Mutations in a minibinder against a Uma2 family endonuclease

Our target was a Uma2 family endonuclease from Fibrella.

Target sequence: METAVEQRVYTVEEYLTFEETAELRHEFVDGHLVDMAGESIVANMIALNLAVFFKATLRGQPYITLTHEVKLKVNEKRRYRYPDLMVVPATARRETHMVTEAVLVAEITSESTIETDTHSKLLEYSSLPSVQCYLIIAQTEPLVEAYIRRGDAWEYKPFRAVTDSVTIPALNLTLALTDLYEGIFQ

Starting binder sequence: MEEDDDEEEAEERRKELTEELSSVLDKILHSSDSDGNSSVIITIDQEIDEDDIVIYGVSLEIVTSN

The predicted pose of the binder on its target:
């Protein structure tokens, strides 16, 4: 009997094939499958508010808004992620379950948040030239941490008041925290 | 040297940079004086190809908005 692999390492082809029939979603990180945690009701409501905002404000423009269970290819051989929400050019090449670019990526933090991992995704998304905005959205308090691409750099700014607004230059939009958190903390 | 050694070294570097980034941003989040007046400019010095991302460094500059 062969020595069993203590922690299995997958090729990209193996991962994509496995993921087609898996009951649960897995991100792909350097050959390892990463289980996706279940989504809280609050996170789901925030994602819905955000999706409604983008659908309304981008109507008739060449963008599509994607939520849950759509894969983003961050790196051909190393990184596949499932962001909570993405805004993607309508002309972007895509497969049935996957896109290879996004203008905006949003992540809604879990109740038992490991913030280091969420901020580390900035390094990953910076590798995709298409990504112009990365939002980290808290579900336990009004807090949005916005990363806006500025040429070869990123501008980071936290927004902590429900009366604050986040300007998203790449989409020519302003997201009010009151809209994002509608029905959450009232 | 072995390719495995280079990959392990790169992963440790990326983890170190992530921890440094998170530490600085955490301080910004907890500063009472940063309520909408300051931002952080982050420059990521990296090389990207379809197979890998090599991160050489991350630098941060605190900028006060007018």
């Amino acid at each position: 009997m062969e020595t069993a692999v203590e922690q299995r390492v997958y090729t990209v082809e193996e991962y994509l094939t496995f993921e087609e029939t898996a009951e649960l979603r897995h991100e792909f990180v350097d050959g390892h499958l990463v289980d996706m945690a279940g989504e809280s009701i609050v996170a789901n409501m925030i994602a819905l508010n955000l999706a409604v905002f983008f659908k309304a404000t981008l109507r008739g423009q060449p963008y599509i808004t994607l939520t849950h269970e759509v894969k983003l290819k961050v790196n051909e051989k190393r990184r596949y992620r499932y962001p909570d929400l993405m805004v993607v050019p309508a002309t972007a090449r895509r497969e049935t379950h996957m896109v290879t670019e996004a203008v905006l990526v949003a992540e809604i933090t879990s109740e038992s948040t490991i913030e280091t991992d969420t901020h580390s995704k900035l390094l990953e998304y910076s590798s995709l030239p298409s990504v112009q905005c990365y939002l980290i959205i808290a579900q336990t308090e009004p807090l949005v941490e916005a990363y806006i691409r500025r040429g070869d750099a990123w501008e980071y700014k936290p927004f902590r008041a429900v009366t604050d607004s986040v300007t998203i230059p790449a989409l020519n939009l302003t997201l009010a925290l009151t809209d994002l958190y509608e029905g959450i903390f009232q | 040297m072995e390719e495995d050694d280079d990959e392990e070294e790169a992963e440790e570097r990326r983890k170190e940079l992530t921890e440094e980034l998170s530490s600085v941003l955490d301080k910004i989040l907890h500063s009472s004086d940063s309520d909408g007046n300051s931002s952080v400019i982050i420059t990521i010095d990296q090389e990207i190809d379809e197979d890998d991302i090599v991160i050489y460094g991350v630098s941060l500059e605190i900028v006060t908005s007018n």

Every structure and effect described here came from computer prediction, not from measurement.

We begin with E7D + I42D, which gave a large predicted loss and was discarded. The binder's Glu7 had formed a salt bridge with target Arg78, while its strand residue Ile42 lay against target Leu122 and Tyr147 and made a backbone hydrogen bond to Trp154. The mutant could not be placed reliably on the target. A charge in that hydrophobic patch was the likelier cause, though neither mutation was tested alone.

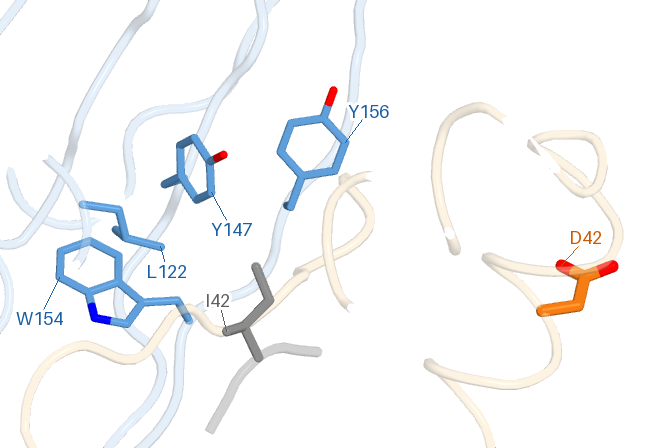
I42D, overlaid on the earlier pose, with the old side chain gray, the new one orange, and target Leu122, Tyr147, Trp154 and Tyr156 blue. Only one of the repeated predictions is pictured each time, with dashes for its possible hydrogen bonds; the text follows the consensus of the predictions, so the two can differ.

E50N left predicted binding essentially unchanged and was not kept. In a binder loop, Glu50 had only grazed target Asn75 and Lys77, and Asn50 found no lasting partner, so the charge apparently contributed little.

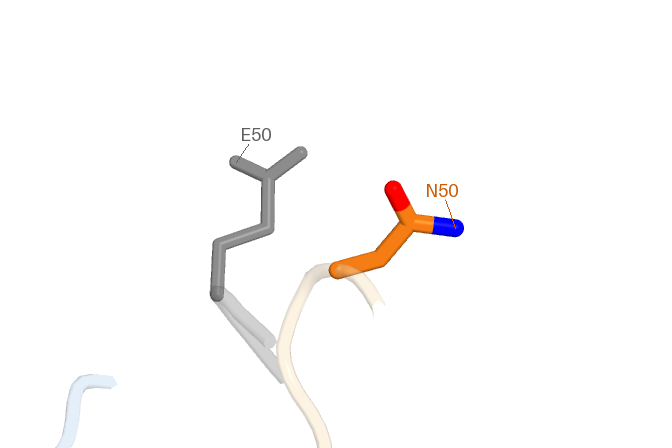
E50N, with the old binder overlaid on the new pose and no target residue near enough to draw.

The calculation was indifferent to E7Y + I42V, so the starting design stayed. Tyr7 gave up the salt bridge to target Arg78. Val42 lost the packing on target Leu122 and Tyr147 but held the backbone bond to Trp154. This suggested that the bridge was dispensable, and that a smaller hydrophobic residue could sustain the strand pairing.

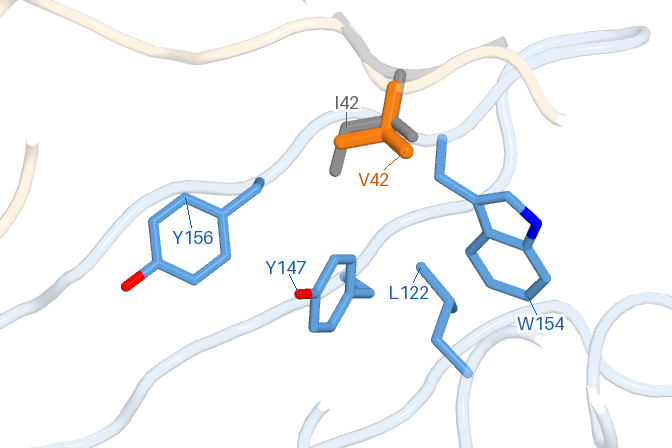
I42V beside target Leu122, Tyr147, Trp154 and Tyr156.

E11Q was computed to be neutral and was set aside. It removed a like-charge pairing between the binder's helix and target Asp30, but another appeared between binder Asp26 and target Glu115, perhaps offsetting any relief.

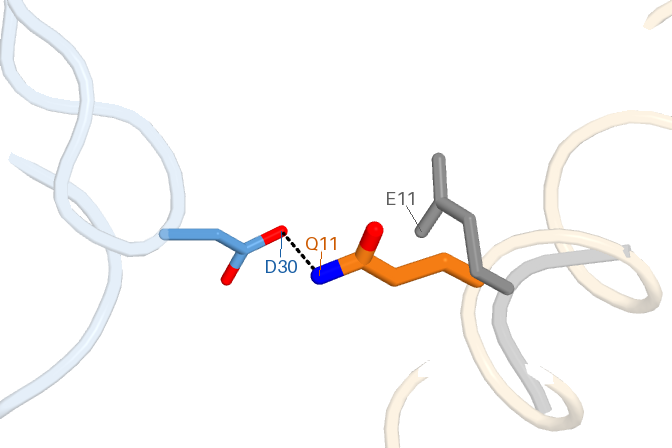
E11Q beside target Asp30.

With T18I + H30W, predicted binding again held level, and neither mutation was retained. Thr18, on the binder's helix, had rested on target Ser120, and the more hydrophobic Ile18 also reached Thr116 and Leu123. Trp30 lost the slight contact that binder His30 had made with target Arg160. Hydrogen bonds formed along the helix while contacts were lost along the strand, possibly an even trade.

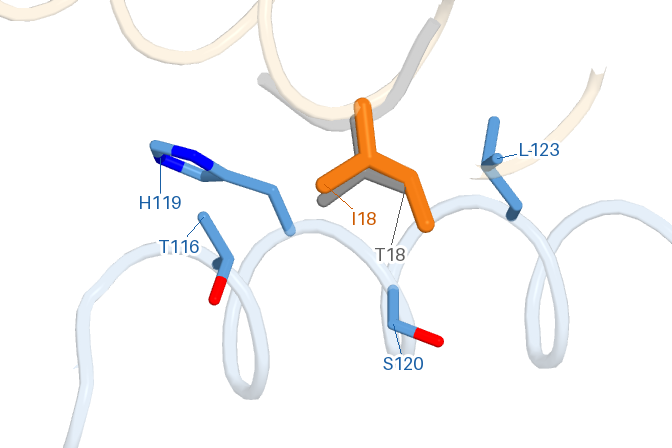
T18I among target Thr116, His119, Ser120 and Leu123.

D52E made no real difference to the prediction and was dropped. Asp52, in the binder's second strand, had a salt bridge to target Arg78, whereas the longer Glu52 merely brushed Arg78 and Asn75. This bridge, too, seemed expendable.

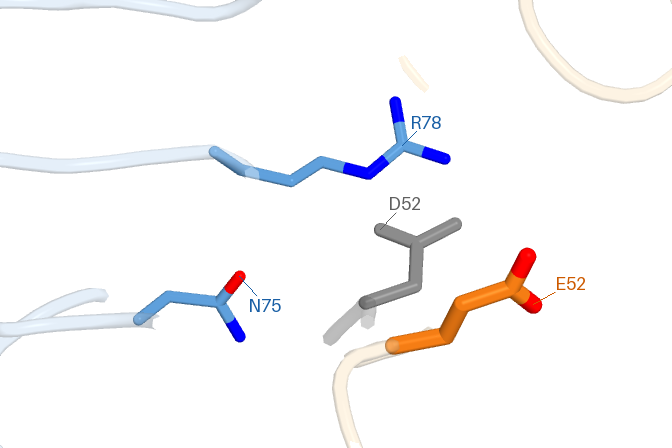
D52E near target Asn75 and Arg78.

L25V produced a predicted gain and became the best design so far. Leu25, on the helix, had packed against target Tyr147 and Tyr156. Val25 kept Tyr156 and exchanged Tyr147 for His119, which binder Leu21 now met as well. The backbone of binder Glu50 bonded to target Lys77, although binder Asp51, Ile53 and Ile55 lost packing. The shorter side chain may have let the helix settle more comfortably.

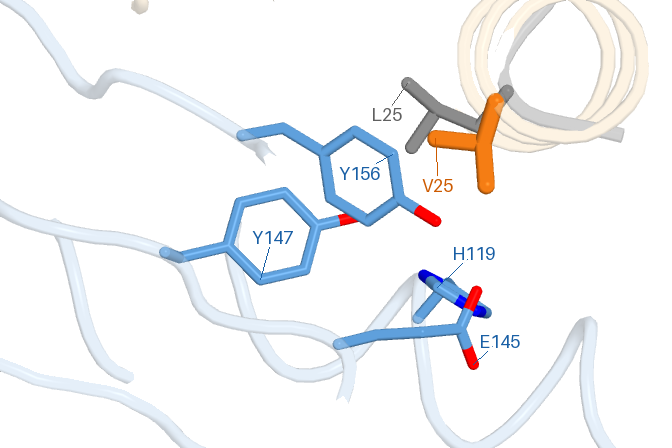
L25V among target His119, Glu145, Tyr147 and Tyr156.

Added to that design, S38E had no appreciable computed effect and went no further. Serine and glutamate alike only skimmed target Lys157 from the binder's first strand, so the new charge gained no salt bridge.

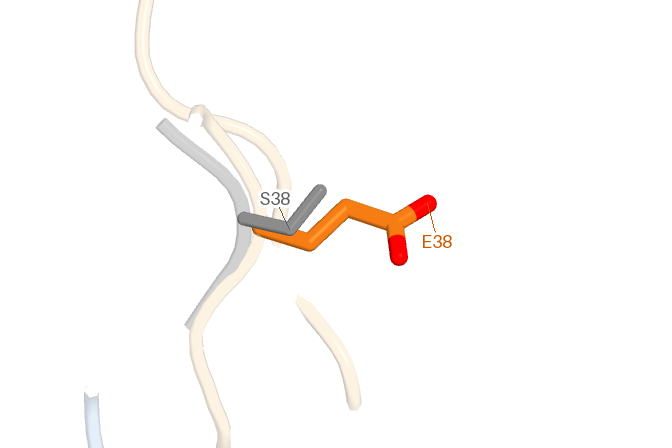
S38E, with no target residue near enough to draw.

R14A was predicted to bind more weakly and was rejected. In the best design so far, binder Arg14 packed against target Glu124 and formed a salt bridge with it, despite lying near target Arg79 and Arg81. Ala14 could only graze target Leu123, and the contacts of binder Leu21 and Glu50 with His119 and Lys77 disappeared. The arginine's reach and charge evidently outweighed the nearby repulsion.

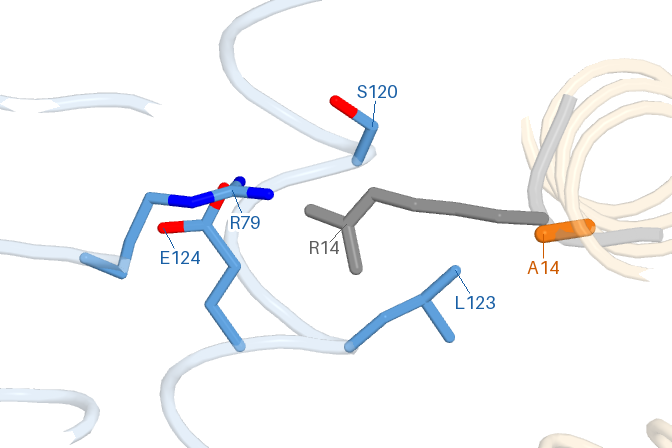
R14A among target Arg79, Ser120, Leu123 and Glu124.

The calculation favored L17V, which joined Val25 in the best design so far. Both leucine and valine packed on target Leu123, so the local contact did not explain the result. Elsewhere, binder Ser39, Ile42 and Ile48 gained packing on target Lys157, Trp154 and Ser127, respectively, while binder Leu29 and Glu50 lost contacts. A smaller helix residue may have allowed the strand to sit closer.

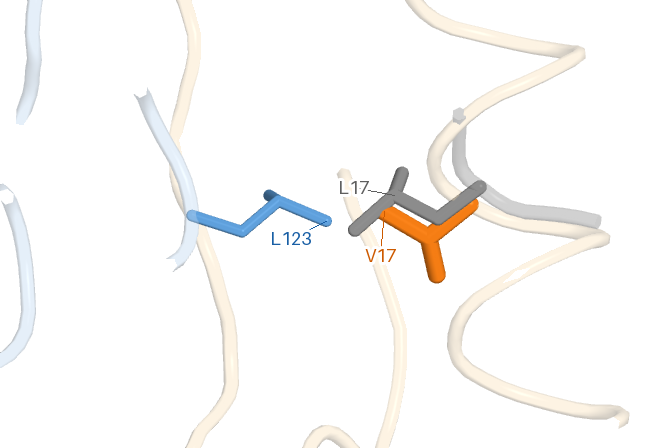
L17V beside target Leu123.

S38Y brought neither a predicted gain nor a loss and was not adopted. Like the serine, the aromatic ring stayed at the fringe of target Lys157 and Pro158. Binder Ser65 picked up a hydrogen bond to Lys157, to no evident benefit.

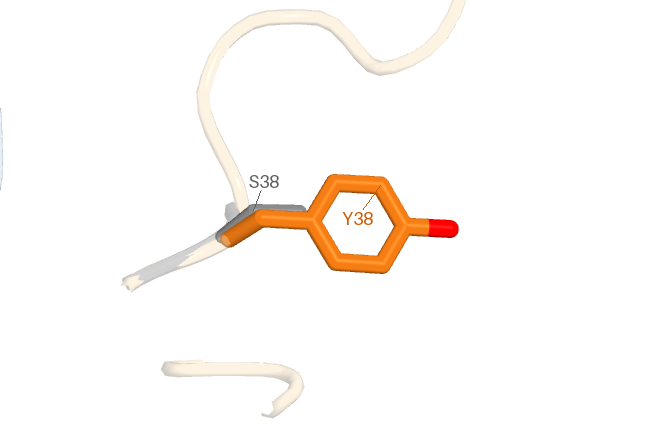
S38Y, with no target residue close enough to show.

L29R + D52G was computed to be favorable, and both mutations were carried forward. Leu29, in the loop after the binder's helix, had packed on target Leu143 and Arg160, with a backbone bond to the latter. Arg29 left Arg160 but kept Leu143, adding a salt bridge to target Glu145 and a hydrogen bond to His119. Arginine plausibly suited this mixed surface, with its hydrocarbon stem and charged tip.

Meanwhile, Gly52 traded the salt bridge to target Arg78 for a backbone bond to Asn75, and binder Arg14 gained a hydrogen bond to target Ser120. Because the mutations came together, we cannot credit either alone.

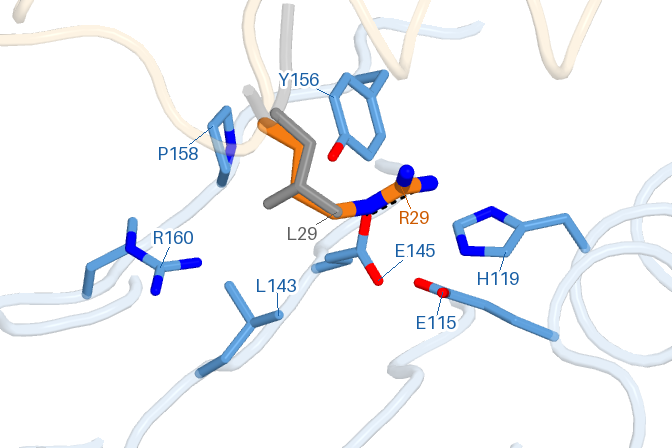
L29R among target Glu115, His119, Leu143, Glu145, Tyr156, Pro158 and Arg160.

L21R was strongly disfavored by the calculation and was abandoned. Leu21, on the helix, had been only lightly in contact with target His119, Leu122 and Tyr147, yet with arginine there the model found no dependable binding arrangement. A long, charged side chain probably could not be accommodated in this largely hydrophobic space.

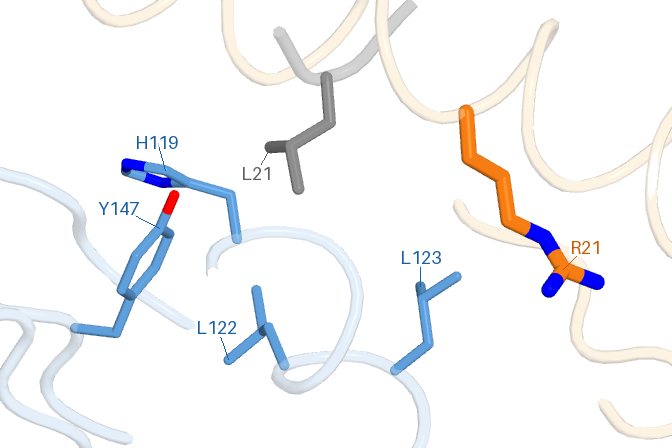
L21R, overlaid on the earlier pose, near target His119, Leu122, Leu123 and Tyr147.

For I53L + V54E, the result was a predicted loss, and the best design so far stood. In the second strand, Ile53 had packed on target Arg78, whereas Leu53 lay on Ser127. Glu54 lost the valine's faint contact with target Asn75. Binder Asp51 gained a salt bridge to target Lys77, but binder Arg14 lost its hydrogen bond to Ser120 and its packing on Glu124. Removing two residues that favor strands may have shifted the fit, though their separate effects were unknown.

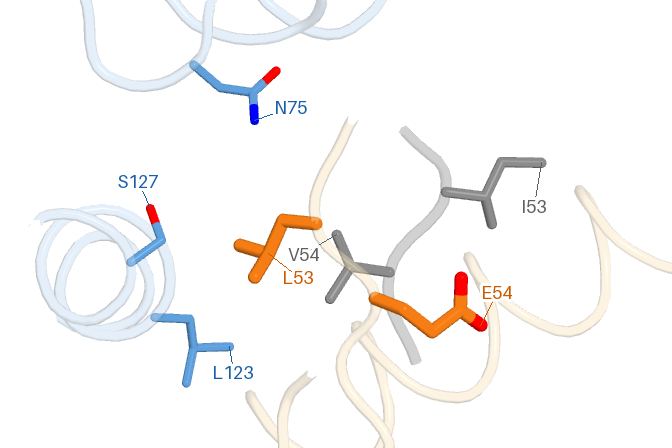
I53L + V54E near target Asn75, Leu123 and Ser127, with the old binder overlaid on the new pose.

E7L + N37D came out about even in the calculation and was not taken up. Leu7 moved from target Arg78 to Asp30, and binder Glu3 took over the salt bridge to Arg78. Asp37, at a previously unengaged loop position, paired with target Lys157. These peripheral charge pairs seemed to add little overall.

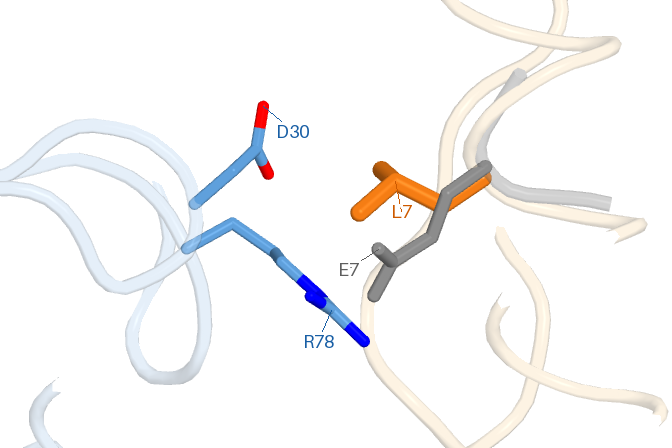
E7L near target Asp30 and Arg78.

Predicted binding hardly moved with D26R + T64V, which was also left behind. Neither original residue had a steady target partner. Arg26, on the helix, formed a salt bridge with target Glu115, while Val64 remained unengaged. Binder Arg29 lost its packing on target Leu143 and approached the like-charged Arg160, and binder Ile42 lost packing on Trp154, which may have canceled the benefit.

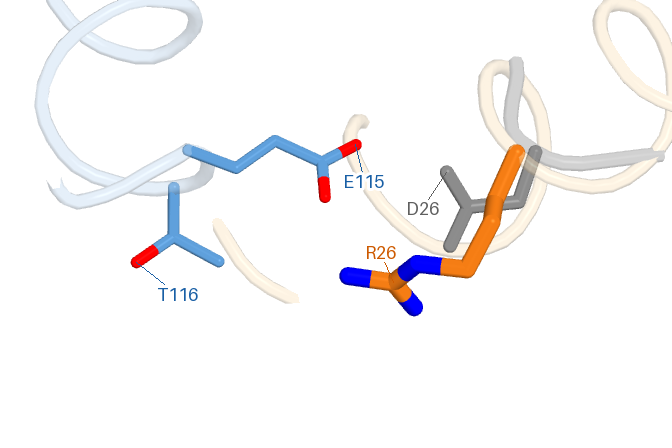
D26R beside target Glu115 and Thr116.

L21E was computed to be highly unfavorable and was discarded. The leucine's light contacts with target His119, Leu122 and Tyr147 again gave way to a complex that could not be modeled with confidence. With both charges giving this result, the likely problem was burying any charge here, whether against the target or within the binder's own fold.

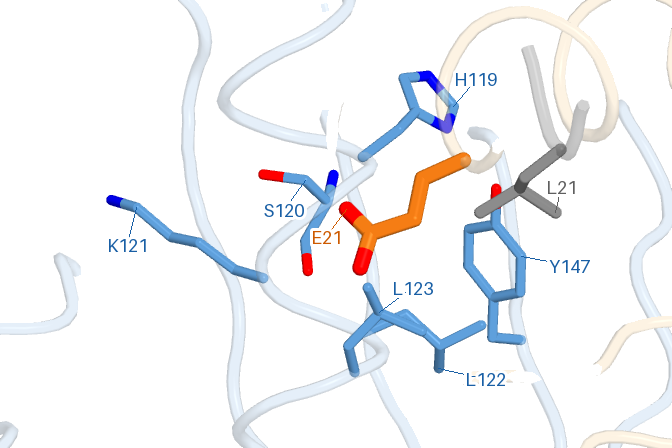
L21E, overlaid on the earlier pose, near target His119, Ser120, Lys121, Leu122, Leu123 and Tyr147.

E7L + S22L was predicted to bind about as tightly as the best design so far and did not replace it. Leu7 again lay on target Asp30, leaving Arg78 to binder Glu3. On the helix, Ser22 had just reached target Thr116, and Leu22 packed on both Thr116 and His119. Binder Arg29 lost its packing on target Leu143, however, so contact may simply have been redistributed.

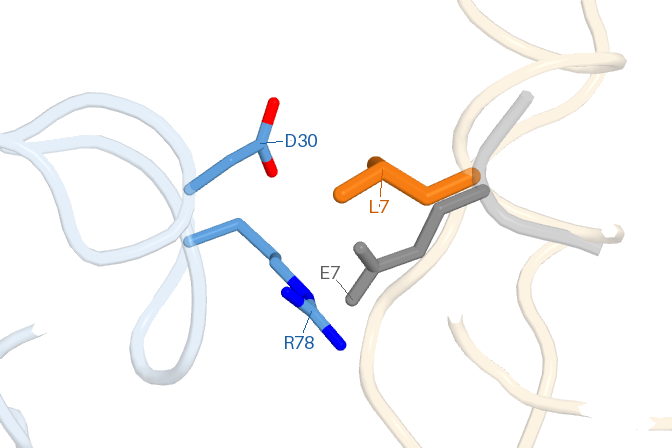
E7L beside target Asp30 and Arg78.

The best design overall therefore carried L17V + L25V + L29R + D52G. It showed a large predicted gain over the start, with a confidently modeled interface.

Final binder sequence: MEEDDDEEEAEERRKEVTEELSSVVDKIRHSSDSDGNSSVIITIDQEIDEDGIVIYGVSLEIVTSN

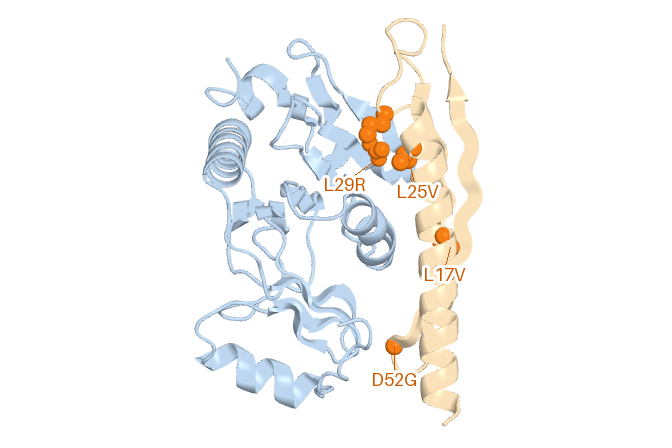
The final complex, with the target pale blue, the binder pale orange and the side chains that differ from the start as orange spheres.

So what did this target want? The predictions favored a binder strand paired through the backbones of Val40 and Ile42 with target Tyr156 and Trp154, with hydrophobic side chains at binder positions 42 and 44 covering target Tyr147, Leu122 and Leu123. On the helix, they favored compact valines at 17 and 25, against target Leu123 and Tyr156, an uncharged leucine at 21, and arginine at 14 to reach target Glu124. Arg29, facing target Glu145, and Gly52, bonded to target Asn75, were favored as a pair.

The calculations argued against charge at binder position 21 and probably 42, against trimming Arg14 to alanine, and against replacing Ile53 and Val54 together with leucine and glutamate. Designs with extra bulk at 18, 22 or 38, or new salt bridges from 26 or 37, offered no predicted advantage.